# Minibinder substitutions along a strand of a GIY-YIG nuclease family protein

A lone histidine sat amid the valines, isoleucines and leucine of the strand at the centre of this binding site. The target was a GIY-YIG nuclease family protein from Chitinophagaceae, or possibly one domain of it, and the binder was a 90-residue minibinder.

Target sequence: MPHYVYILQSLSTGRYYAGETADVSVRLSKHNSRSTTSTRYGVPWRVIHVILCETKKIALQLEKQIKKRGISRWLFDQGVAS

Starting design: QPIMFQFTINPDGTISLRIYEGNKQIMVIDFNADEFKEELGPEAYEKFMKILEKAMEVLLQHGISEEKAKRMIKAMAELFVELYKELKNQ

The predicted pose of the binder on its target:
Amino acid sequence: MPHYVYILQSLSTGRYYAGETADVSVRLSKHNSRSTTSTRYGVPWRVIHVILCETKKIALQLEKQIKKRGISRWLFDQGVAS
Amino acid sequence: QPIMFQFTINPDGTISLRIYEGNKQIMVIDFNADEFKEELGPEAYEKFMKILEKAMEVLLQHGISEEKAKRMIKAMAELFVELYKELKNQ
Repeated sequence: MPHYVYILQSLSTGRYYAGETADVSVRLSKHNSRSTTSTRYGVPWRVIHVILCETKKIALQLEKQIKKRGISRWLFDQGVAS
Repeated sequence: QPIMFQFTINPDGTISLRIYEGNKQIMVIDFNADEFKEELGPEAYEKFMKILEKAMEVLLQHGISEEKAKRMIKAMAELFVELYKELKNQ
């Protein structure tokens, strides 16, 4: 089953957040409701990048890779952030 | 080699779609922000459908099974609709 890695940017602070999910719209709504401790500070969040992966295993591996590299640096490596 | 679809919502409001096989980029498409900040018209919908057809062709050419390619293209189309809704609400 396809699975997603997503990257958010806070409209209030400019900070990045990365996560994985089976459903991007549900996850984004949850972050913007302030019900998620890790993203409560920084609402509202907007999605800036989403990666559709073939499997959850690949998505989890990619999420770890992005977090290890640093989200902004990873985005720069991909040519996403100019 | 795993297939990945990357969607970027650029600062200027455009959306970039990139398709990768492993770390090799095999397709890139940019969407105009004006086409997706307003209600989809027949022209924007037709362009989107042509993109899906081209993505399917590319996946099949790279040896992806028809069943997997259909599954990935369906997931891509569904994700696009959700991202479009997010852009429209901003």

All structures and binding effects described here were predicted by computation, and none was measured.

The binder's first strand paired with the target strand around that histidine, His49, with binder Phe5, Phe7 and Ile9 making backbone hydrogen bonds to target Leu52, Val50 and Ile48, respectively. The binder's third helix lay alongside, running from target Glu54 past Tyr4 to Val24, Ser25 and Leu28. Each mutant was built on the working design, the best one so far, which was initially the starting design.

## F7D/Y20V

Binder Phe7 hydrogen-bonded through its backbone to target His49 and Val50, while Tyr20, on the second strand, grazed target Gln78. As a variant of the working design, F7D/Y20V was predicted to be a far weaker binder. No reliable bound arrangement emerged. Placing a charged aspartate beside the hydrophobic target strand was a plausible cause, though the substitutions were not separated.

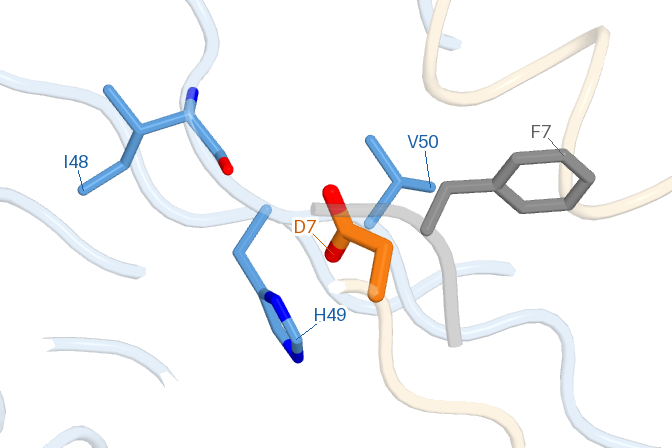
F7D laid onto the earlier design's pose, with the old side chain gray, the new one orange and target Ile48, His49 and Val50 blue. Dashes in these pictures mark polar contacts in a single prediction; the description keeps to bonds found in a majority of the models.

## Q6P/I9Y

On the first strand, binder Gln6 hydrogen-bonded to target His49 and Gln78, and binder Ile9 rested against target Val47. When Q6P/I9Y was introduced, the modelled complex was much weaker, and the binder could not be placed with confidence. Proline lacks an amide hydrogen and fits strands poorly, so it may have distorted the pairing. The bulky tyrosine may also have contributed.

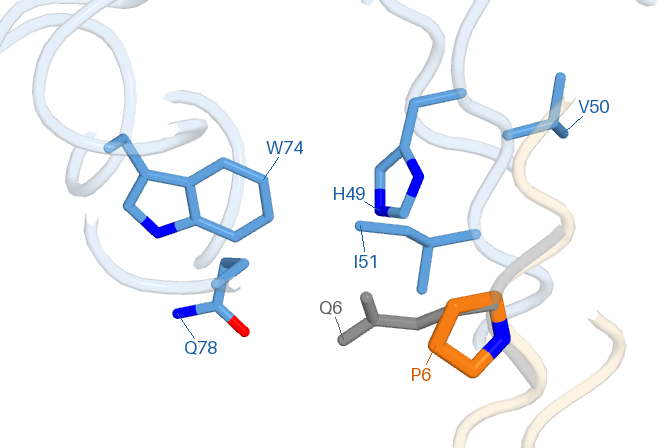
Q6P beside target His49, Val50, Ile51, Trp74 and Gln78.

## F5I/M72K

Binder Phe5 and Met72 met target Leu52 from the strand and third helix, respectively, and the methionine also touched target Glu54. Relative to the working design, F5I/M72K seemed in the model to strongly disfavor complex formation.

Binder Ile5 kept the old contacts. Lys72 left target Leu52 and formed a salt bridge with Glu54, while binder Lys68 lost its own. The mutant may have given up nonpolar packing merely to relocate a charge pair.

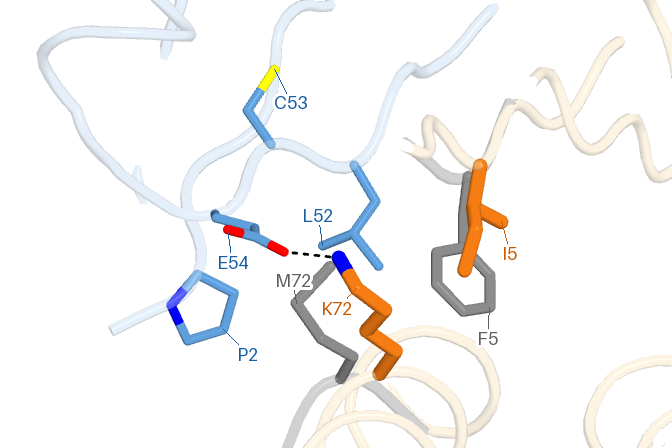
F5I/M72K with target Pro2, Leu52, Cys53 and Glu54.

## R71K/L83A

In the binder's third helix, Arg71 had no lasting target contact and Leu83 lay against target Val47. As far as predicted binding went, R71K/L83A was highly detrimental. There was no dependable pose to inspect, but shortening leucine to alanine may have removed hydrophobic support between the helix and the target strand.

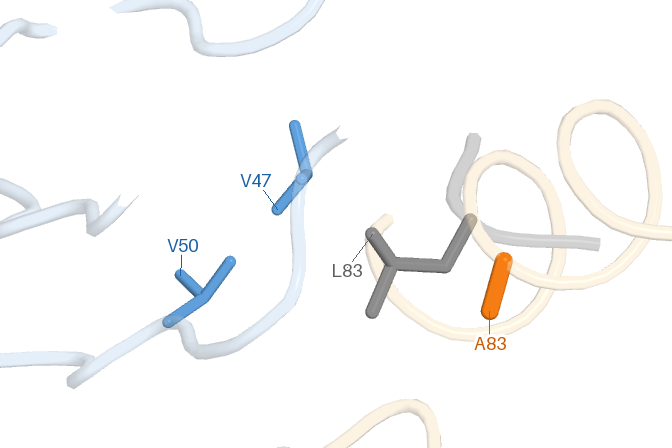
L83A near target Val47 and Val50.

## F5I/I9L

Binder Phe5 and Ile9 flanked the paired segment, packing against target Leu52 and Val47, respectively. Computed against the working design, F5I/I9L came out negative for binding. The backbone bonds survived, but Ile5 no longer packed against target Leu52, and Leu9 shifted to target Ile48. Side-chain shape therefore appeared to matter even when hydrophobic character was kept.

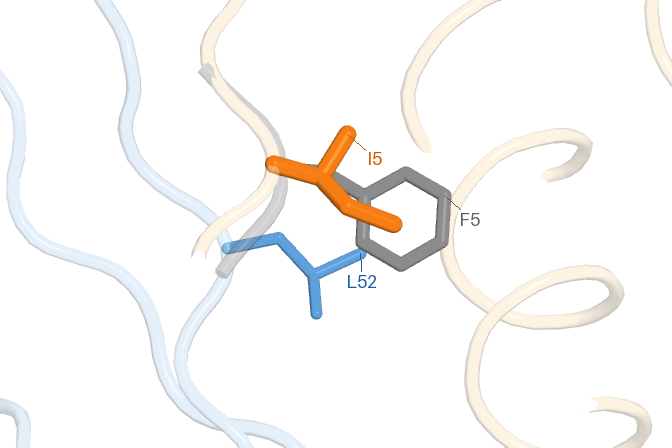
F5I next to target Leu52.

## R71L/E86L

Binder Arg71 had no regular partner on the target, whereas Glu86, late in the same helix, leaned on target Leu28. In the R71L/E86L mutant, the predicted interaction was preserved at about the same level, and the working design stayed as it was. Leu71 only brushed target Pro2, and Leu86 kept the contact with target Leu28. Neither original charge seemed essential.

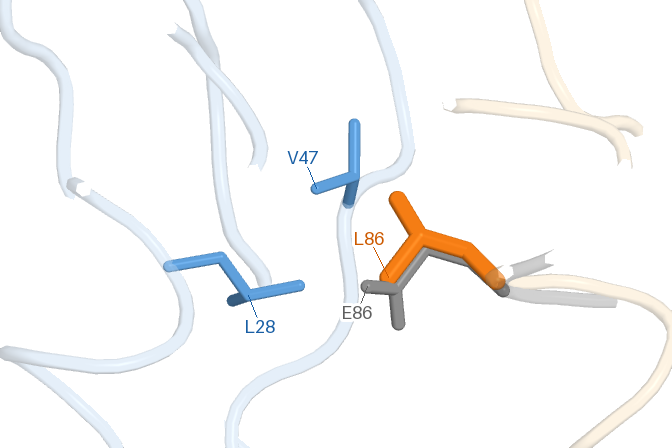
E86L with target Leu28 and Val47.

## F7Q/I9V

Binder Phe7 paired with target Val50, and binder Ile9 paired with target Ile48 while touching Val47. F7Q/I9V was expected to be a much weaker binder than the working design. The model settled on no trustworthy pose. As with aspartate, a polar replacement for Phe7 may have deprived the binder's core or interface of hydrophobic bulk, although the smaller valine could have shared the blame.

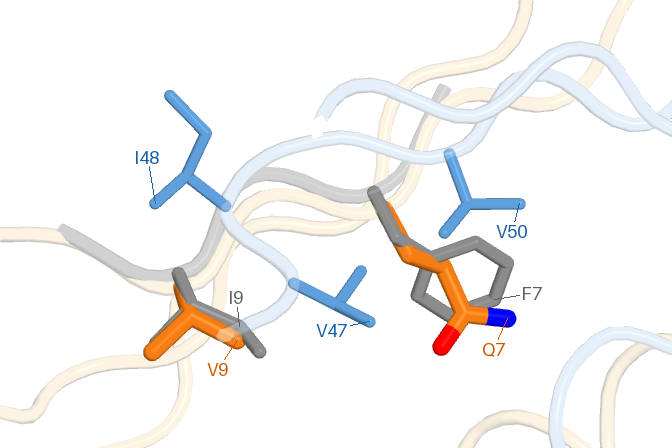
F7Q/I9V opposite target Val47, Ile48 and Val50.

## P2A/L79Q

Pro2, in the binder's opening loop, touched target Ile58, and Leu79, in its third helix, sat against target Tyr4, Val24 and Val50. With P2A/L79Q introduced, the predicted complex was weaker.

Ala2 made no stable contact. Gln79 stayed on target Tyr4 and Val24 and hydrogen-bonded to the latter's backbone, but lost Val50. The packing given up at either position may have outweighed the new bond.

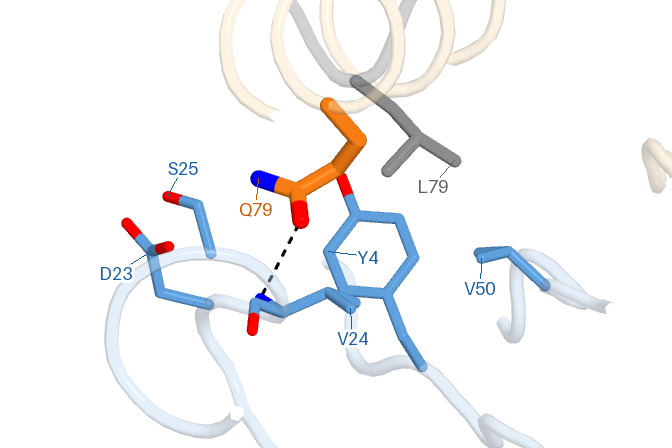
L79Q among target Tyr4, Asp23, Val24, Ser25 and Val50.

## F5L/T8Y

Binder Phe5 lay on target Leu52, while Thr8, on the strand's opposite face, hydrogen-bonded to target His49 and touched Val80. Compared with the working design, F5L/T8Y appeared to disfavor complex formation heavily in the prediction.

Leu5 retained the old contacts. Tyr8 spread over target Ile48, His49 and Val80 and bonded to the Val80 backbone, but the hydrogen bond to His49 disappeared, as did that from binder Gln6 to target Gln78. Those losses may have mattered, though the contacts did not clearly explain so large a drop.

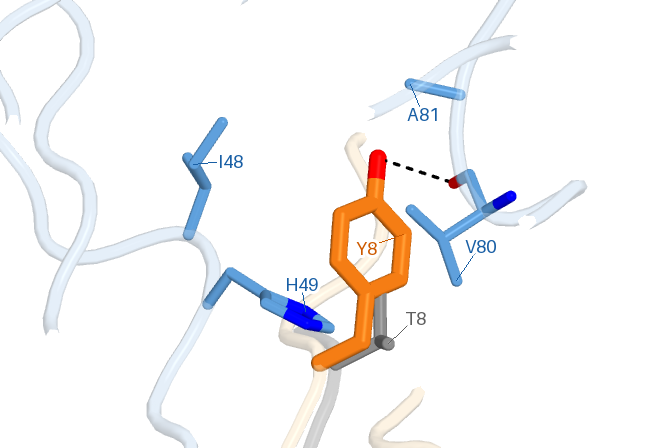
T8Y with target Ile48, His49, Val80 and Ala81.

## K68S/E82F

Toward opposite ends of the third helix, binder Lys68 formed a salt bridge with target Glu54, and binder Glu82 hydrogen-bonded to target Ser25. For predicted binding, K68S/E82F was beneficial, and it became the working design.

Ser68 hydrogen-bonded to target Glu54, and Phe82 packed against target Val24 and Ser25. Binder Ile64 and Arg71 also gained contacts with target Glu54 and Met1, respectively. Covering a valine with an aromatic ring was a plausible source of the gain, but neither substitution was tested alone.

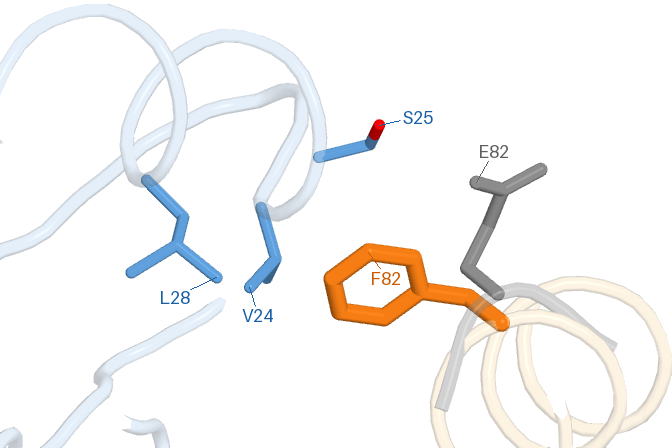
E82F beside target Val24, Ser25 and Leu28.

## L79A/E86R

In the new working design, Leu79 contacted target Tyr4 and Val50, and Glu86 only skimmed target Leu28. The computed outcome for L79A/E86R was strongly negative for binding. Arg86 settled against target Leu28, but Ala79 reached only target Tyr4. Alanine was probably too short to span the patch, and like glutamine it lost target Val50.

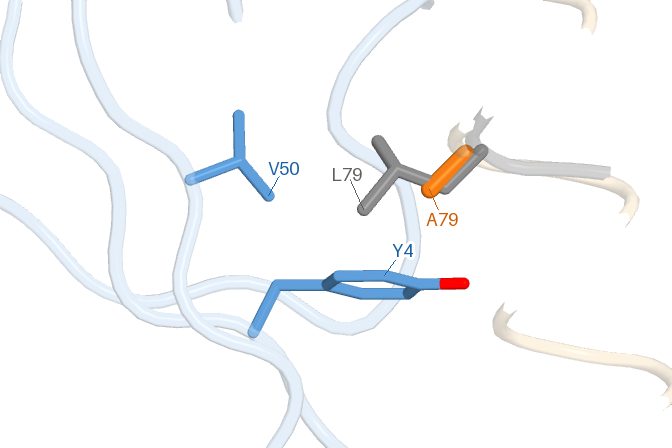
L79A facing target Tyr4 and Val50.

## F5W/Y20L

Binder Phe5 paired with and packed against target Leu52, and binder Tyr20 lightly touched target Gln78. In the F5W/Y20L mutant, the modelled interaction was greatly weakened. Trp5 kept the old contacts, Leu20 had no persistent one, and binder Gln6 lost its hydrogen bond to target His49. The larger ring may have nudged the strand, or removing tyrosine may have unsettled the binder's sheet.

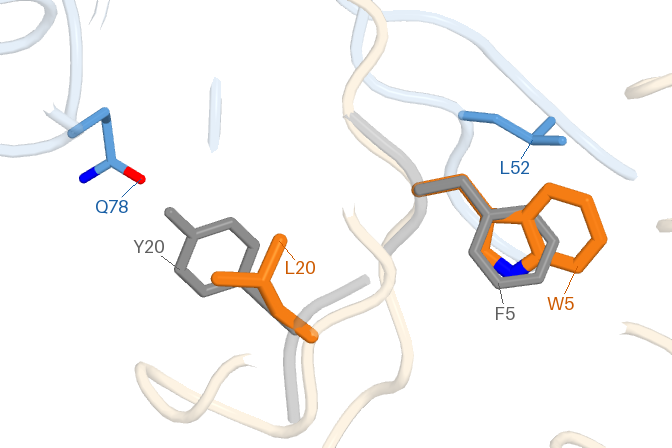
F5W/Y20L with target Leu52 and Gln78.

## M76Q/Q90I

Binder Met76, midway along the third helix, made only glancing contact with target Leu52, and the binder's terminal Gln90 had no steady partner. As a variant of the working design, M76Q/Q90I was a far weaker binder in the prediction. Contacts at both positions were essentially unchanged and did not explain the result. Methionine may have supported the binder's own core in a way polar glutamine could not.

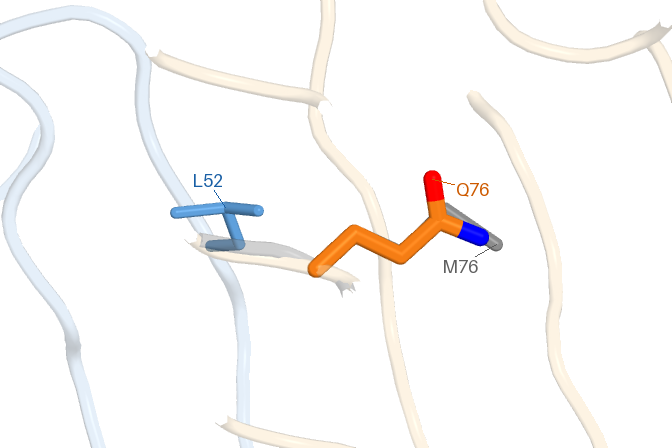
M76Q near target Leu52.

## Q6T/L79E

Binder Gln6 hydrogen-bonded to target His49 and Gln78 and lay against His49 and Ile51, while binder Leu79 covered target Tyr4 and Val50. When Q6T/L79E was introduced, the modelled complex was tighter, and both substitutions were carried forward.

Thr6 kept only the packing with target Ile51, while Glu79 reached target Tyr4, Val24 and Val50. Binder Phe7 gained packing against target Val50, and binder Leu83 against target Val47 and Val50. Threonine's preference for strands may have helped seat the binder, and glutamate's methylene groups may have stood in for leucine. No salt bridge appeared to suggest a role for its charge.

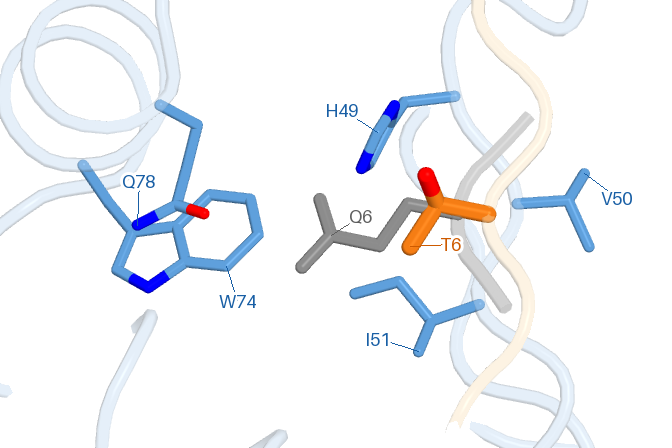
Q6T beside target His49, Val50, Ile51, Trp74 and Gln78.

## M4T/F5I

Early in the first strand, binder Met4 touched target Ile51 and Cys53, and binder Phe5 touched target Leu52. Relative to the working design, M4T/F5I seemed to leave predicted complex formation unaffected, and it was not kept. Thr4 held target Ile51 alone, and Ile5 preserved both pairing and packing with target Leu52. An aromatic ring at binder position 5 was apparently dispensable here, though threonine could have offset a cost.

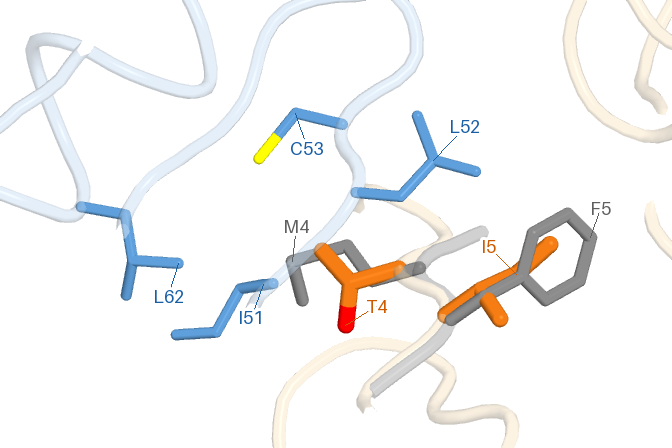
M4T/F5I with target Ile51, Leu52, Cys53 and Leu62.

## N10Y/I64V

Asn10, at the end of the binder's first strand, had no consistent target contact, and Ile64, in a binder loop, by now barely reached target Glu54. As far as modelled binding went, N10Y/I64V was beneficial, and it became the working design.

Tyr10 grazed target Gly79 and Val80, Val64 packed against target Glu54, and binder Ile9 regained target Val47. These small changes suggested a closer fit at both ends of the interface, without showing which substitution was responsible.

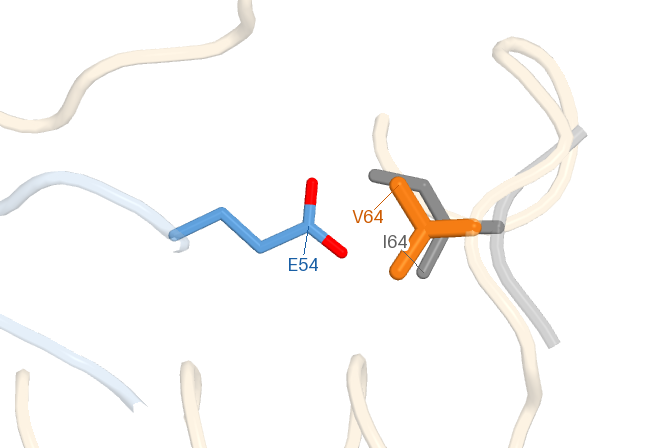
I64V next to target Glu54.

## F7T/E86F

Binder Phe7 now packed against target Val50 besides making its backbone bonds, and binder Glu86 brushed target Leu28. Computed against the working design, F7T/E86F was sharply negative for binding.

Thr7 kept the backbone bonds but lost the packing, and Phe86 found no stable contact. Binder Glu79 and Leu83 came away from target Val24 and Val47, respectively. Together with the other Phe7 mutants, this suggested that the ring helped organize the surrounding hydrophobic interface.

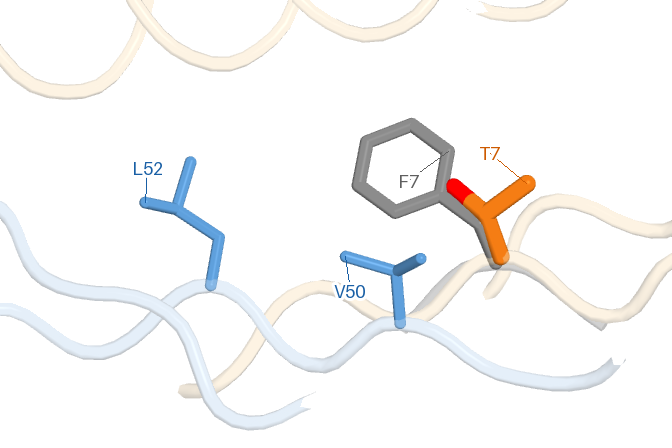
F7T opposite target Val50 and Leu52.

## F5V/P11F

Binder Phe5 rested on target Leu52, and Pro11, in the loop after the strand, just reached target Arg46. In the F5V/P11F mutant, the predicted interaction was weakened. Both new residues kept those contacts, but binder Met72 lost target Pro2 and Leu52, and binder Val64 lost target Glu54. The smaller valine may have let the helix shift, or losing proline may have loosened the turn.

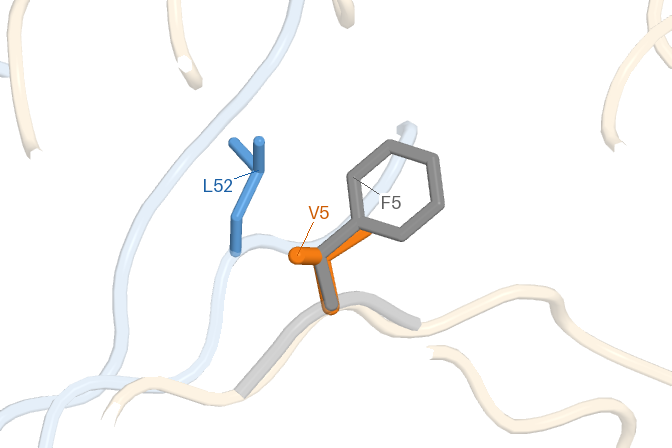
F5V beside target Leu52.

## T6Y/E79F

Binder Thr6 touched target Ile51, and binder Glu79 spanned target Tyr4, Val24 and Val50. T6Y/E79F was predicted to be a weaker binder than the working design. Tyr6 reached target His49, Ile51 and Trp74, but Phe79 missed target Val24, and binder Val64 and Leu83 lost target Glu54 and Val47, respectively. One or both rings may have been accommodated at the expense of packing elsewhere.

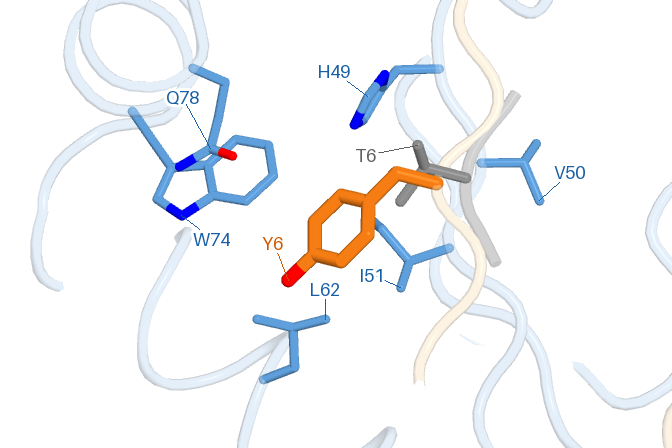
T6Y among target His49, Val50, Ile51, Leu62, Trp74 and Gln78.

## The final design

The best design overall was the N10Y/I64V mutant, which carried Q6T/N10Y/I64V/K68S/L79E/E82F relative to the start. It was predicted to bind far better than the starting design, and its interface was modelled with confidence.

Final sequence: QPIMFTFTIYPDGTISLRIYEGNKQIMVIDFNADEFKEELGPEAYEKFMKILEKAMEVLLQHGVSEESAKRMIKAMAEEFVFLYKELKNQ

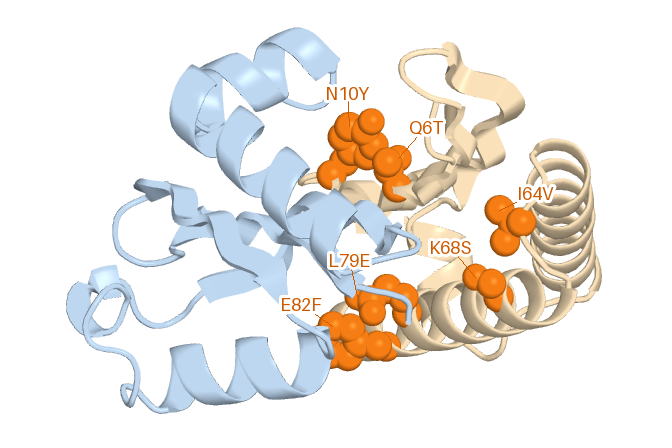
The final complex, with the target pale blue, the binder pale orange and side chains that differ from the start as orange spheres.

## What this target wanted from a binder

The predictions favored a binder strand whose positions 5, 7 and 9 paired with target Leu52, Val50 and Ile48 and carried hydrophobic side chains. Phe7 had the clearest support, since every mutant replacing it fared far worse. Isoleucine suited position 9 and phenylalanine position 5, where isoleucine was tolerated only alongside M4T. On the strand's other face, the favored design had threonines at 6 and 8, meeting target Ile51 and His49, and tyrosine at 10.

Along the third helix, the predictions favored nonpolar Met72 and Ala75 over target Pro2 and Leu52, Phe82 against target Val24 and Ser25, and Leu83 against target Val47. Binder position 79 appeared to need a medium-sized side chain, leucine or glutamate, able to span target Tyr4, Val24 and Val50. The small binder residues Val64 and Ser68 served target Glu54 without a salt bridge, and positions 71 and 86 tolerated leucine.

Because substitutions came in pairs, each preference remained an inference. With that caution, the predictions argued against proline within the binder's pairing strand, polar replacements at 7, 72 or 76, alanine at 79 or 83, and larger rings at 5, 6 or 8. They favored keeping the strand pairing and its surrounding packing intact over adding a contact at any single position.